# Substitutions in a minibinder against an acyl carrier protein

The binder covers a patch of helix and loop on the acyl carrier protein of Ancylobacter tetraedralis, where leucines lie among serines, lysines and acidic side chains. It is a 66-residue minibinder with two helices and an N-terminal loop.

Target sequence: MMNFDAGVVEAMDVIPQLRKFLETESAAASSASTVLPDDDLLELGLIDSLTLLKLVSFLEQSFGISVFDEDLIKENFSTMNNIQIFITNKIENKGQS

Starting binder: PRPRRELTARERLRLVIKIQVEAAGEHLSDEEMDRREDEYFDRNGPEFLAFEARERRRRRRARRAA

The predicted pose of the binder on its target:
């Protein structure tokens, strides 16, 4: 996956940053170190509304992206893998504007 | 293309609550969502604003150091 031809190596570092964020800001931070990339963060209780709001702000500031109303859907933020895909897409779209 | 509009923190909170409600398998009316949003913002708004202020300072320092 890191050898994907899109040249998105920086975006592939998203999961370690997400894990660190969850360890400090999550409502269930004690579980953050064992979360798998496809685990549902909302179902596991790792993200509540405050944590998700902080996460969006963190992602915008850390990756220089903008999150709009149409982006705030469950599919984009339900797992660490989905968040990584979302960030990768935003970074590539940002480069096109 | 231009974004349609920038969301206020309160508007963003509403959408975030919708995500959590859907994940819990709940379906709330707009009135029930308004109540959840008000309660959540009153309870958690100060902490979120403090978090954003810290992140703004962190980003500014990182930019200057880079």
């Amino acid at each position: 996956m890191m050898n994907f031809d899109a040249g998105v190596v920086e975006a592939m570092d998203v999961i370690p940053q997400l894990r660190k964020f969850l360890e400090t800001e999550s409502a269930a931070a004690s579980s953050a170190s064992t979360v798998l990339p496809d685990d549902d963060l909302l179902e596991l209780g790792l993200i509540d509304s405050l944590t998700l709001l902080k996460l969006v702000s963190f992602l915008e500031q850390s990756f220089g992206i903008s999150v709009f109303d149409e982006d705030l859907i469950k599919e984009n933020f339900s797992t660490m893998n989905n968040i990584q895909i979302f960030i990768t897409n935003k970074i590539e779209n940002k480069g096109q504007s | 293309p231009r974004p349609r509009r920038e969301l206020t923190a309160r508007e963003r909170l509403r959408l975030v609550i919708k995500i959590q409600v859907e994940a819990a398998g709940e379906h709330l009316s707009d009135e029930e969502m308004d109540r959840r949003e008000d309660e959540y913002f009153d309870r958690n708004g100060p902490e979120f604003l403090a978090f954003e202020a810290r992140e703004r300072r962190r980003r500014r320092r990182a930019r200057r150091a880079a």

All structures and outcomes here are computed predictions, and none comes from an experiment. Each candidate is made from the best design so far and compared with it. Residues belong to the binder unless identified as the target's.

## Arg12→Met

Arg12→Met leaves predicted binding about the same. On the first helix, arginine rests against the target's Leu53 and Val56 and forms a salt bridge with its Glu60. Methionine keeps only the leucine contact, so the salt bridge seems dispensable in this design. The substitution is not kept.

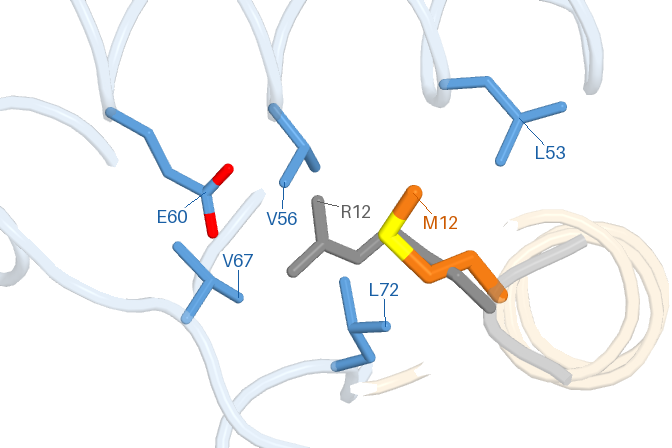
Arg12→Met, with the old side chain gray, the new one orange and target residues, including Leu53, Val56 and Glu60, blue. In every panel, a dashed line is a polar contact in that particular model; the description keeps to bonds found in a majority of the models.

## Ala23→Asp and Glu47→Arg

With Ala23→Asp and Glu47→Arg, the modelled interface deteriorates. Asp23 still touches the target's Leu42 and gains a salt bridge to its Lys74. On the second helix, however, Arg47 gives up the glutamate's packing and its salt bridge to the target's Lys54. Placing a positive charge near that lysine may be the cost, but either substitution could be responsible.

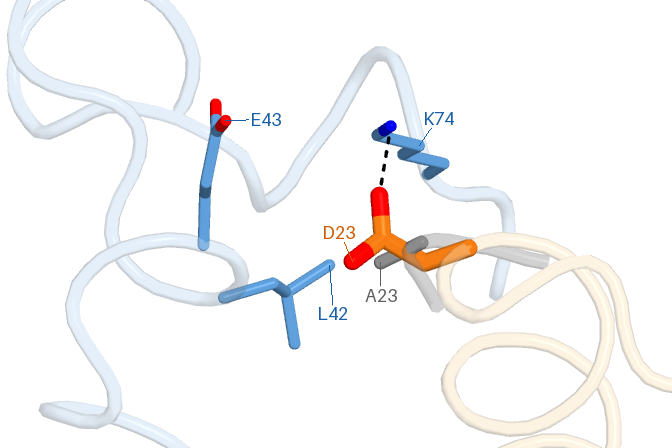
Ala23→Asp beside the target's Leu42, Glu43 and Lys74.

## Leu7→Met

Leu7→Met makes no appreciable difference to predicted binding. This loop residue extends its reach from the target's Asp69 to Phe68 and Leu72 as well, but the extra contact brings no evident benefit, and leucine stays.

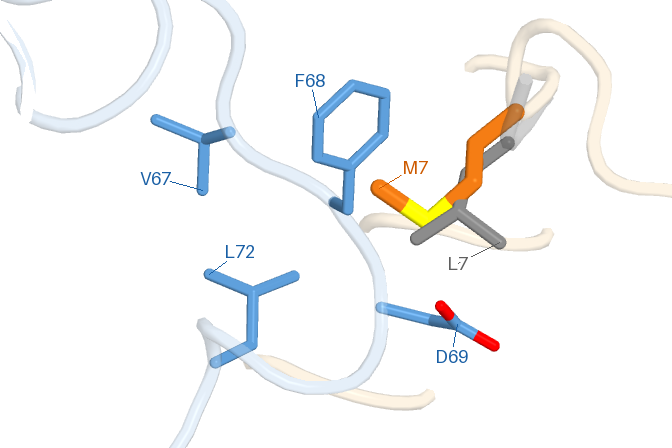
Leu7→Met near the target's Phe68, Asp69 and Leu72.

## Asp38→Arg

Asp38→Arg is predicted to strengthen binding and gives a new best design so far. Neither side chain, on the second helix, touches the target consistently, so direct contacts do not explain the gain. Elsewhere, Arg12 shifts from the target's Val56 to its Leu72, and Phe51 picks up the target's Leu53 and Ser57. A more positive binder might suit this acidic protein, though that is only an inference.

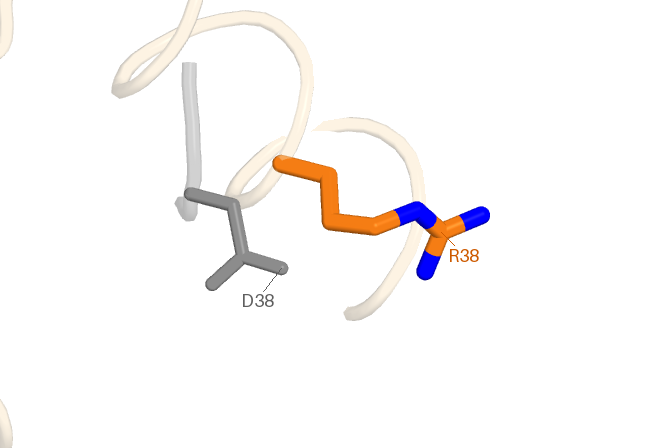
Asp38→Arg, with no target residue near enough to be drawn.

## Glu6→Arg and Gln20→Leu

The modelled interface improves with Glu6→Arg and Gln20→Leu, and both are carried forward. The loop glutamate has no lasting contact, whereas Arg6 forms a salt bridge with the target's Glu60. On the first helix, Leu20 trades a hydrogen bond to the target's Ile47 backbone for broader packing against its Leu42, Asp48 and Ser49. Charge pairing and nonpolar burial are both plausible contributors, and their shares cannot be separated.

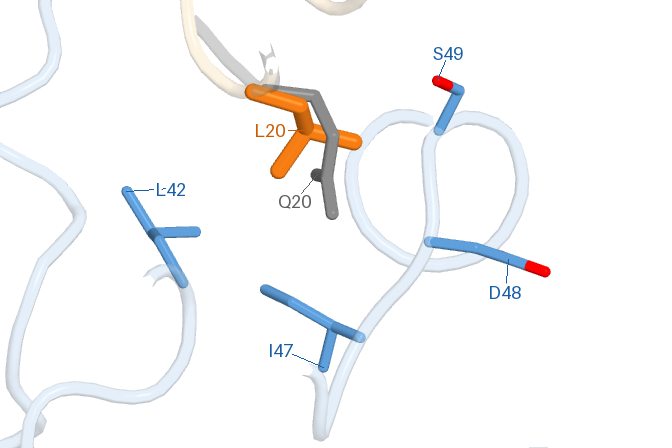
Gln20→Leu among the target's Leu42, Ile47, Asp48 and Ser49.

## Leu13→Met and Ile19→Val

The candidate with Leu13→Met and Ile19→Val is a much poorer predicted binder. Both sit on the first helix. Met13 still meets the target's Leu53, while the shorter Val19 keeps the target's Leu52, Leu72 and Ile73 but loses its Lys74. Arg12 also loses a hydrogen bond it has by now formed to the target's Val67 backbone. Looser packing may be the cause, although neither substitution is tested alone.

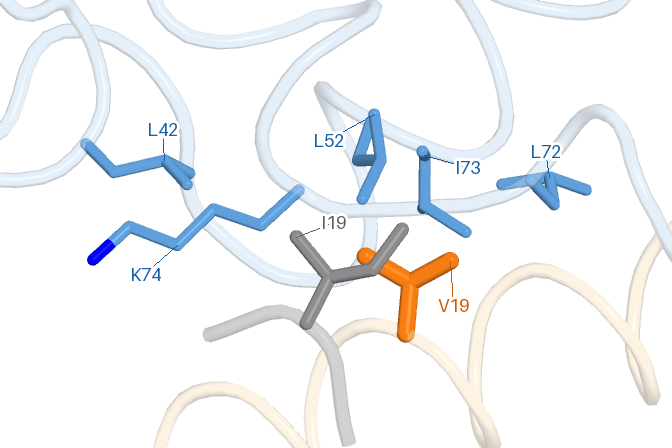
Ile19→Val with the target's Leu52, Leu72, Ile73 and Lys74.

## Phe48→Ala

Phe48→Ala is predicted to weaken binding sharply. The ring reaches from the second helix to the target's Leu53, while alanine only grazes the target's Leu50. A methyl group probably leaves too much of this hydrophobic surface uncovered.

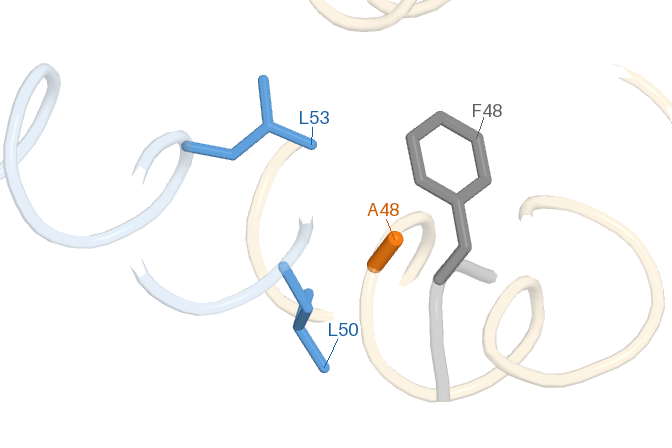
Phe48→Ala facing the target's Leu50 and Leu53.

## Arg4→Lys and Leu13→Val

Together, Arg4→Lys and Leu13→Val are predicted to impair binding. In the loop, lysine stays against the target's Phe68 but loses arginine's salt bridge to the target's Glu70. Val13 retains contact with the target's Leu53, though Phe51 slips off that leucine. Either the missing charge pair or a poorer helix fit could account for the result.

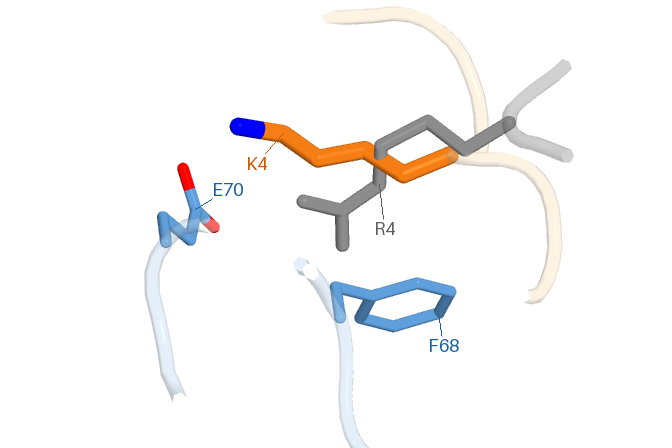
Arg4→Lys next to the target's Phe68 and Glu70.

## Leu15→Phe

Predicted binding holds steady with Leu15→Phe. Both side chains lie against the target's Asp69 and Leu72 from the first helix. The ring apparently fits without finding anything new, so leucine is retained.

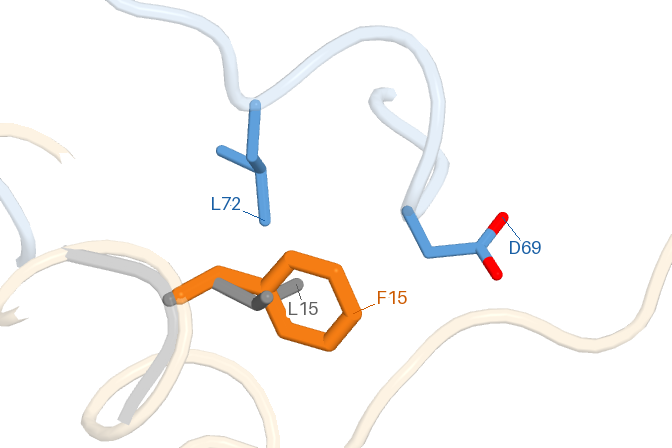
Leu15→Phe against the target's Asp69 and Leu72.

## Arg6→Tyr

Arg6→Tyr is predicted to bind far better, and this candidate becomes the best design so far. The salt bridge to the target's Glu60 becomes a hydrogen bond, and tyrosine packs against that glutamate and the target's Ser66, Val67 and Phe68. Next door, the Arg5 backbone now hydrogen-bonds to the target's Asp69. A broad ring with a polar tip seems to anchor the loop, outweighing the loss of Arg4's salt bridge.

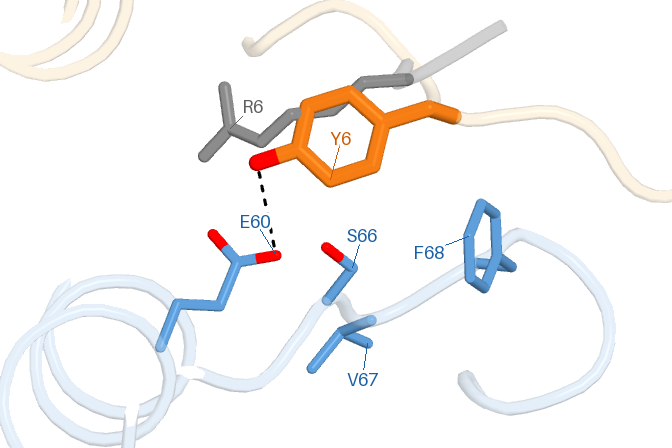
Arg6→Tyr with the target's Glu60, Ser66, Val67 and Phe68.

## Glu55→Asp

The modelled interface is no better or worse with Glu55→Asp, which is not adopted. The shorter acid on the second helix preserves a hydrogen bond to the target's Ser57 and no longer lies close to the like-charged target Glu60. That repulsion presumably costs little.

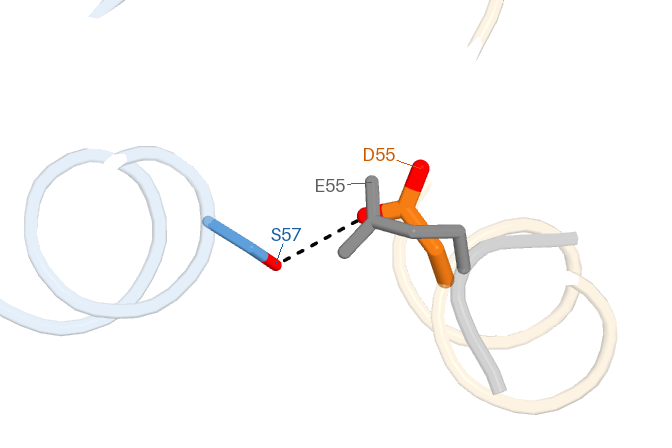
Glu55→Asp beside the target's Ser57.

## Ala23→Asn and Tyr40→Asn

Combining Ala23→Asn with Tyr40→Asn makes the modelled interface deteriorate markedly. Asn23 keeps the target's Leu42 and adds a hydrogen bond to its Lys74. On the second helix, Asn40 replaces ring packing on the target's Ser49 with a hydrogen bond. Polar groups must shed water to make such bonds, which may cancel their benefit, but the loss cannot be assigned to either position.

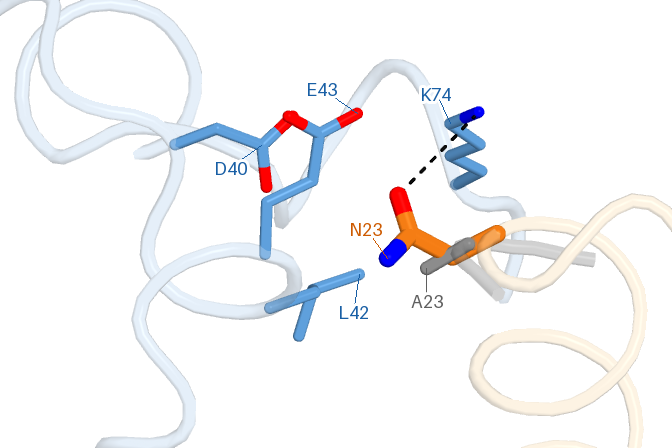
Ala23→Asn near the target's Leu42, Glu43 and Lys74.

## Tyr6→Pro

Tyr6→Pro yields a far poorer predicted binder. Proline touches only the target's Phe68, giving up the hydrogen bond to its Glu60 and the rest of the ring's packing. The backbone pairing of Arg5 with the target's Asp69 also disappears, consistent with tyrosine holding the loop in place.

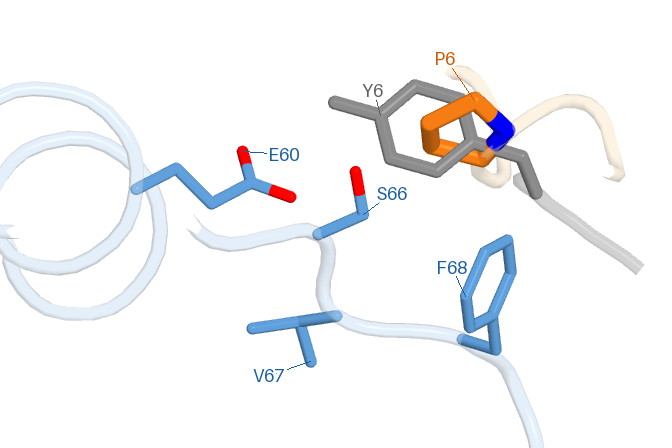
Tyr6→Pro with the target's Glu60, Ser66, Val67 and Phe68.

## Arg5→Gln

Arg5→Gln has essentially no effect on predicted binding. Glutamine loses packing against the target's Asp69 but preserves the backbone hydrogen bonds to it, suggesting that the main chain does the work here. Arginine remains.

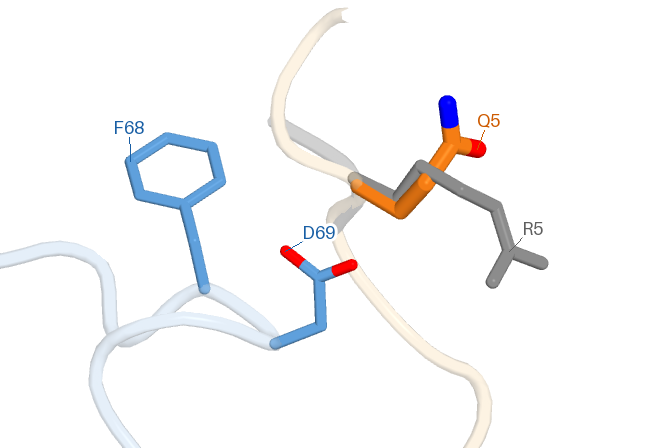
Arg5→Gln alongside the target's Phe68 and Asp69.

## Arg12→Lys

Despite conserving charge, Arg12→Lys is predicted to bind much worse. Lysine keeps the salt bridge to the target's Glu60 and touches its Leu53, but loses the Val67 backbone hydrogen bond and Leu72 packing on the target. Arg5's backbone pairing goes too. Arginine's branched tip may support the docked loop. That would fit the earlier tolerance of methionine, in a design where these contacts had not yet formed.

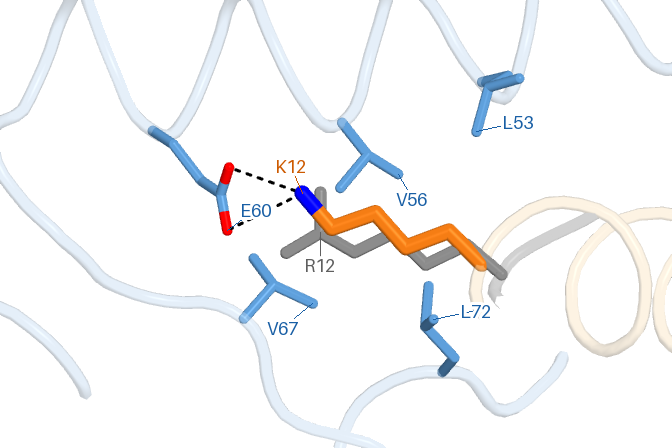
Arg12→Lys among the target's Leu53, Glu60, Val67 and Leu72.

## Arg58→Tyr

Arg58→Tyr is predicted to impair binding severely. Near the end of the second helix, arginine hydrogen-bonds to the target's Ser57, forms a salt bridge with its Glu60 and leans on its Gln61. Tyrosine keeps only the glutamine contact, and Arg5's backbone pairing is again lost. This site appears to need a long, charged hydrogen-bond donor.

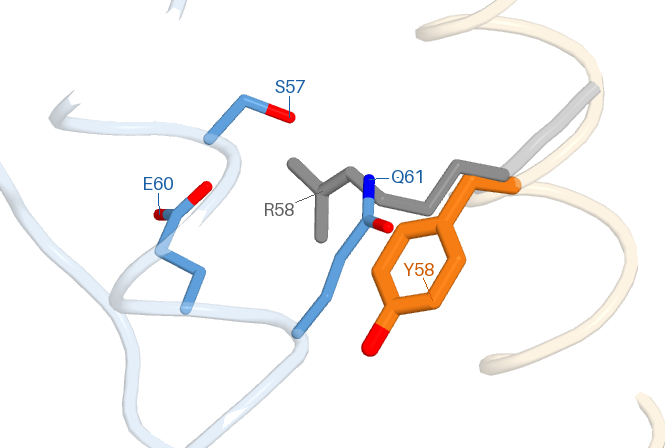
Arg58→Tyr by the target's Ser57, Glu60 and Gln61.

## Tyr40→Leu

With Tyr40→Leu, predicted binding is roughly unchanged. Tyrosine packs against the target's Ser49, whereas leucine just brushes that serine and the target's Leu50. The ring therefore seems nonessential, although it stays in the design.

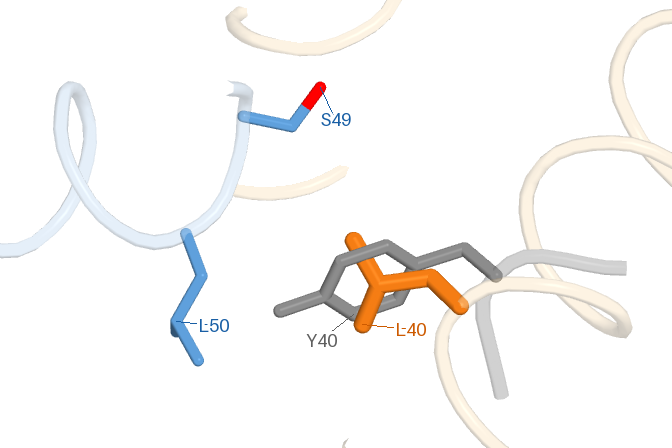
Tyr40→Leu near the target's Ser49 and Leu50.

## Phe48→Gly

The modelled interface deteriorates greatly with Phe48→Gly. Glycine makes no stable target contact, and although Tyr40 now touches the target's Leu53, the distant Arg5 backbone bonds are lost. As with alanine, missing hydrophobic bulk is the likely cause, and glycine may also loosen the helix.

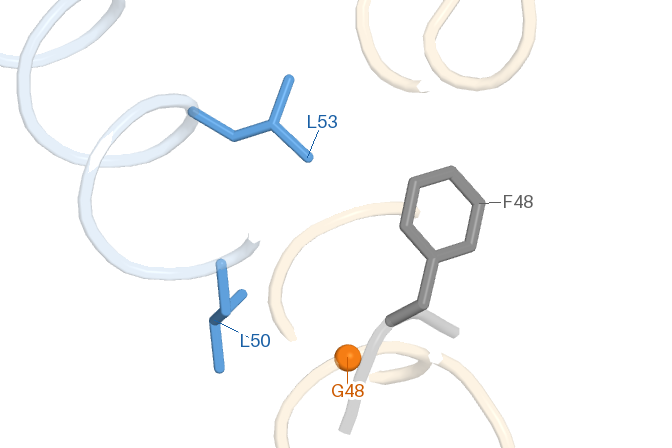
Phe48→Gly opposite the target's Leu50 and Leu53.

## Tyr6→His and Arg12→Asn

The pair Tyr6→His and Arg12→Asn is predicted to weaken binding substantially. His6 touches only the target's Ser66, and Asn12 only its Leu72. Neither bonds to the target's Glu60, and the hydrogen bonds to the target's Val67 and Asp69 vanish. Both side chains may be too short, but their separate effects are unknown.

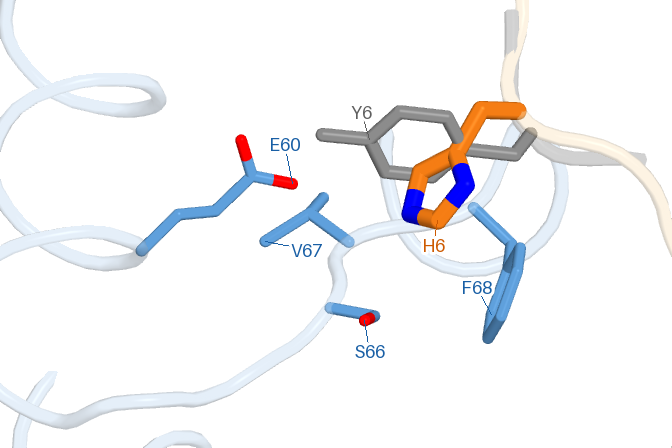
Tyr6→His with the target's Glu60, Ser66, Val67 and Phe68.

## The resulting design

The best design overall carries Glu6→Tyr, Gln20→Leu and Asp38→Arg. It is predicted to bind far better than the starting design, and its interface is modelled with confidence.

Final binder: PRPRRYLTARERLRLVIKILVEAAGEHLSDEEMDRREREYFDRNGPEFLAFEARERRRRRRARRAA

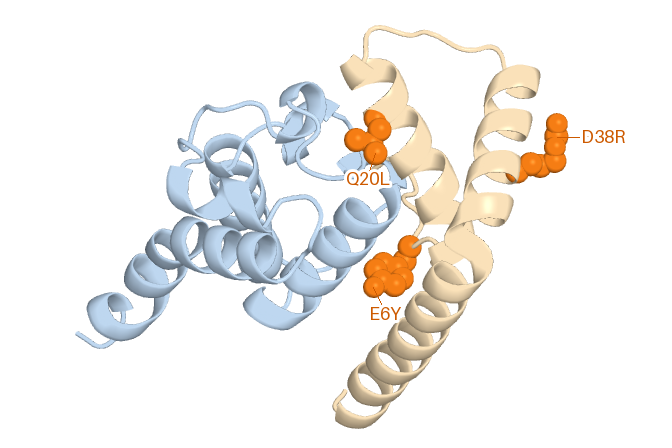
The whole complex, with the target pale blue, the binder pale orange and side chains that differ from the start as orange spheres.

## What this target wants

The predictions favor nonpolar cover over the target's leucines. Position 48 needs bulk such as phenylalanine against the target's Leu53, with Leu13, Val16, Ile19, Leu20 and Phe51 completing the packing, though none of these is tested alone.

Around the target's Glu60 and its Ser66 to Asp69 loop, the predictions favor tyrosine at position 6 and arginines at 12 and 58. All three bond to that glutamate, and replacing any of them also disrupts the backbone pairing at position 5. Away from the interface, arginine is preferred to aspartate at 38, while positions 5, 7, 15, 40 and 55 tolerate the alternatives tried.

The predictions argue against small residues at 48, proline at 6, tyrosine at 58 and, once the loop is docked, lysine at 12. Polar residues at 23 and valine at 13 or 19 also merit caution, though they appear only in paired substitutions.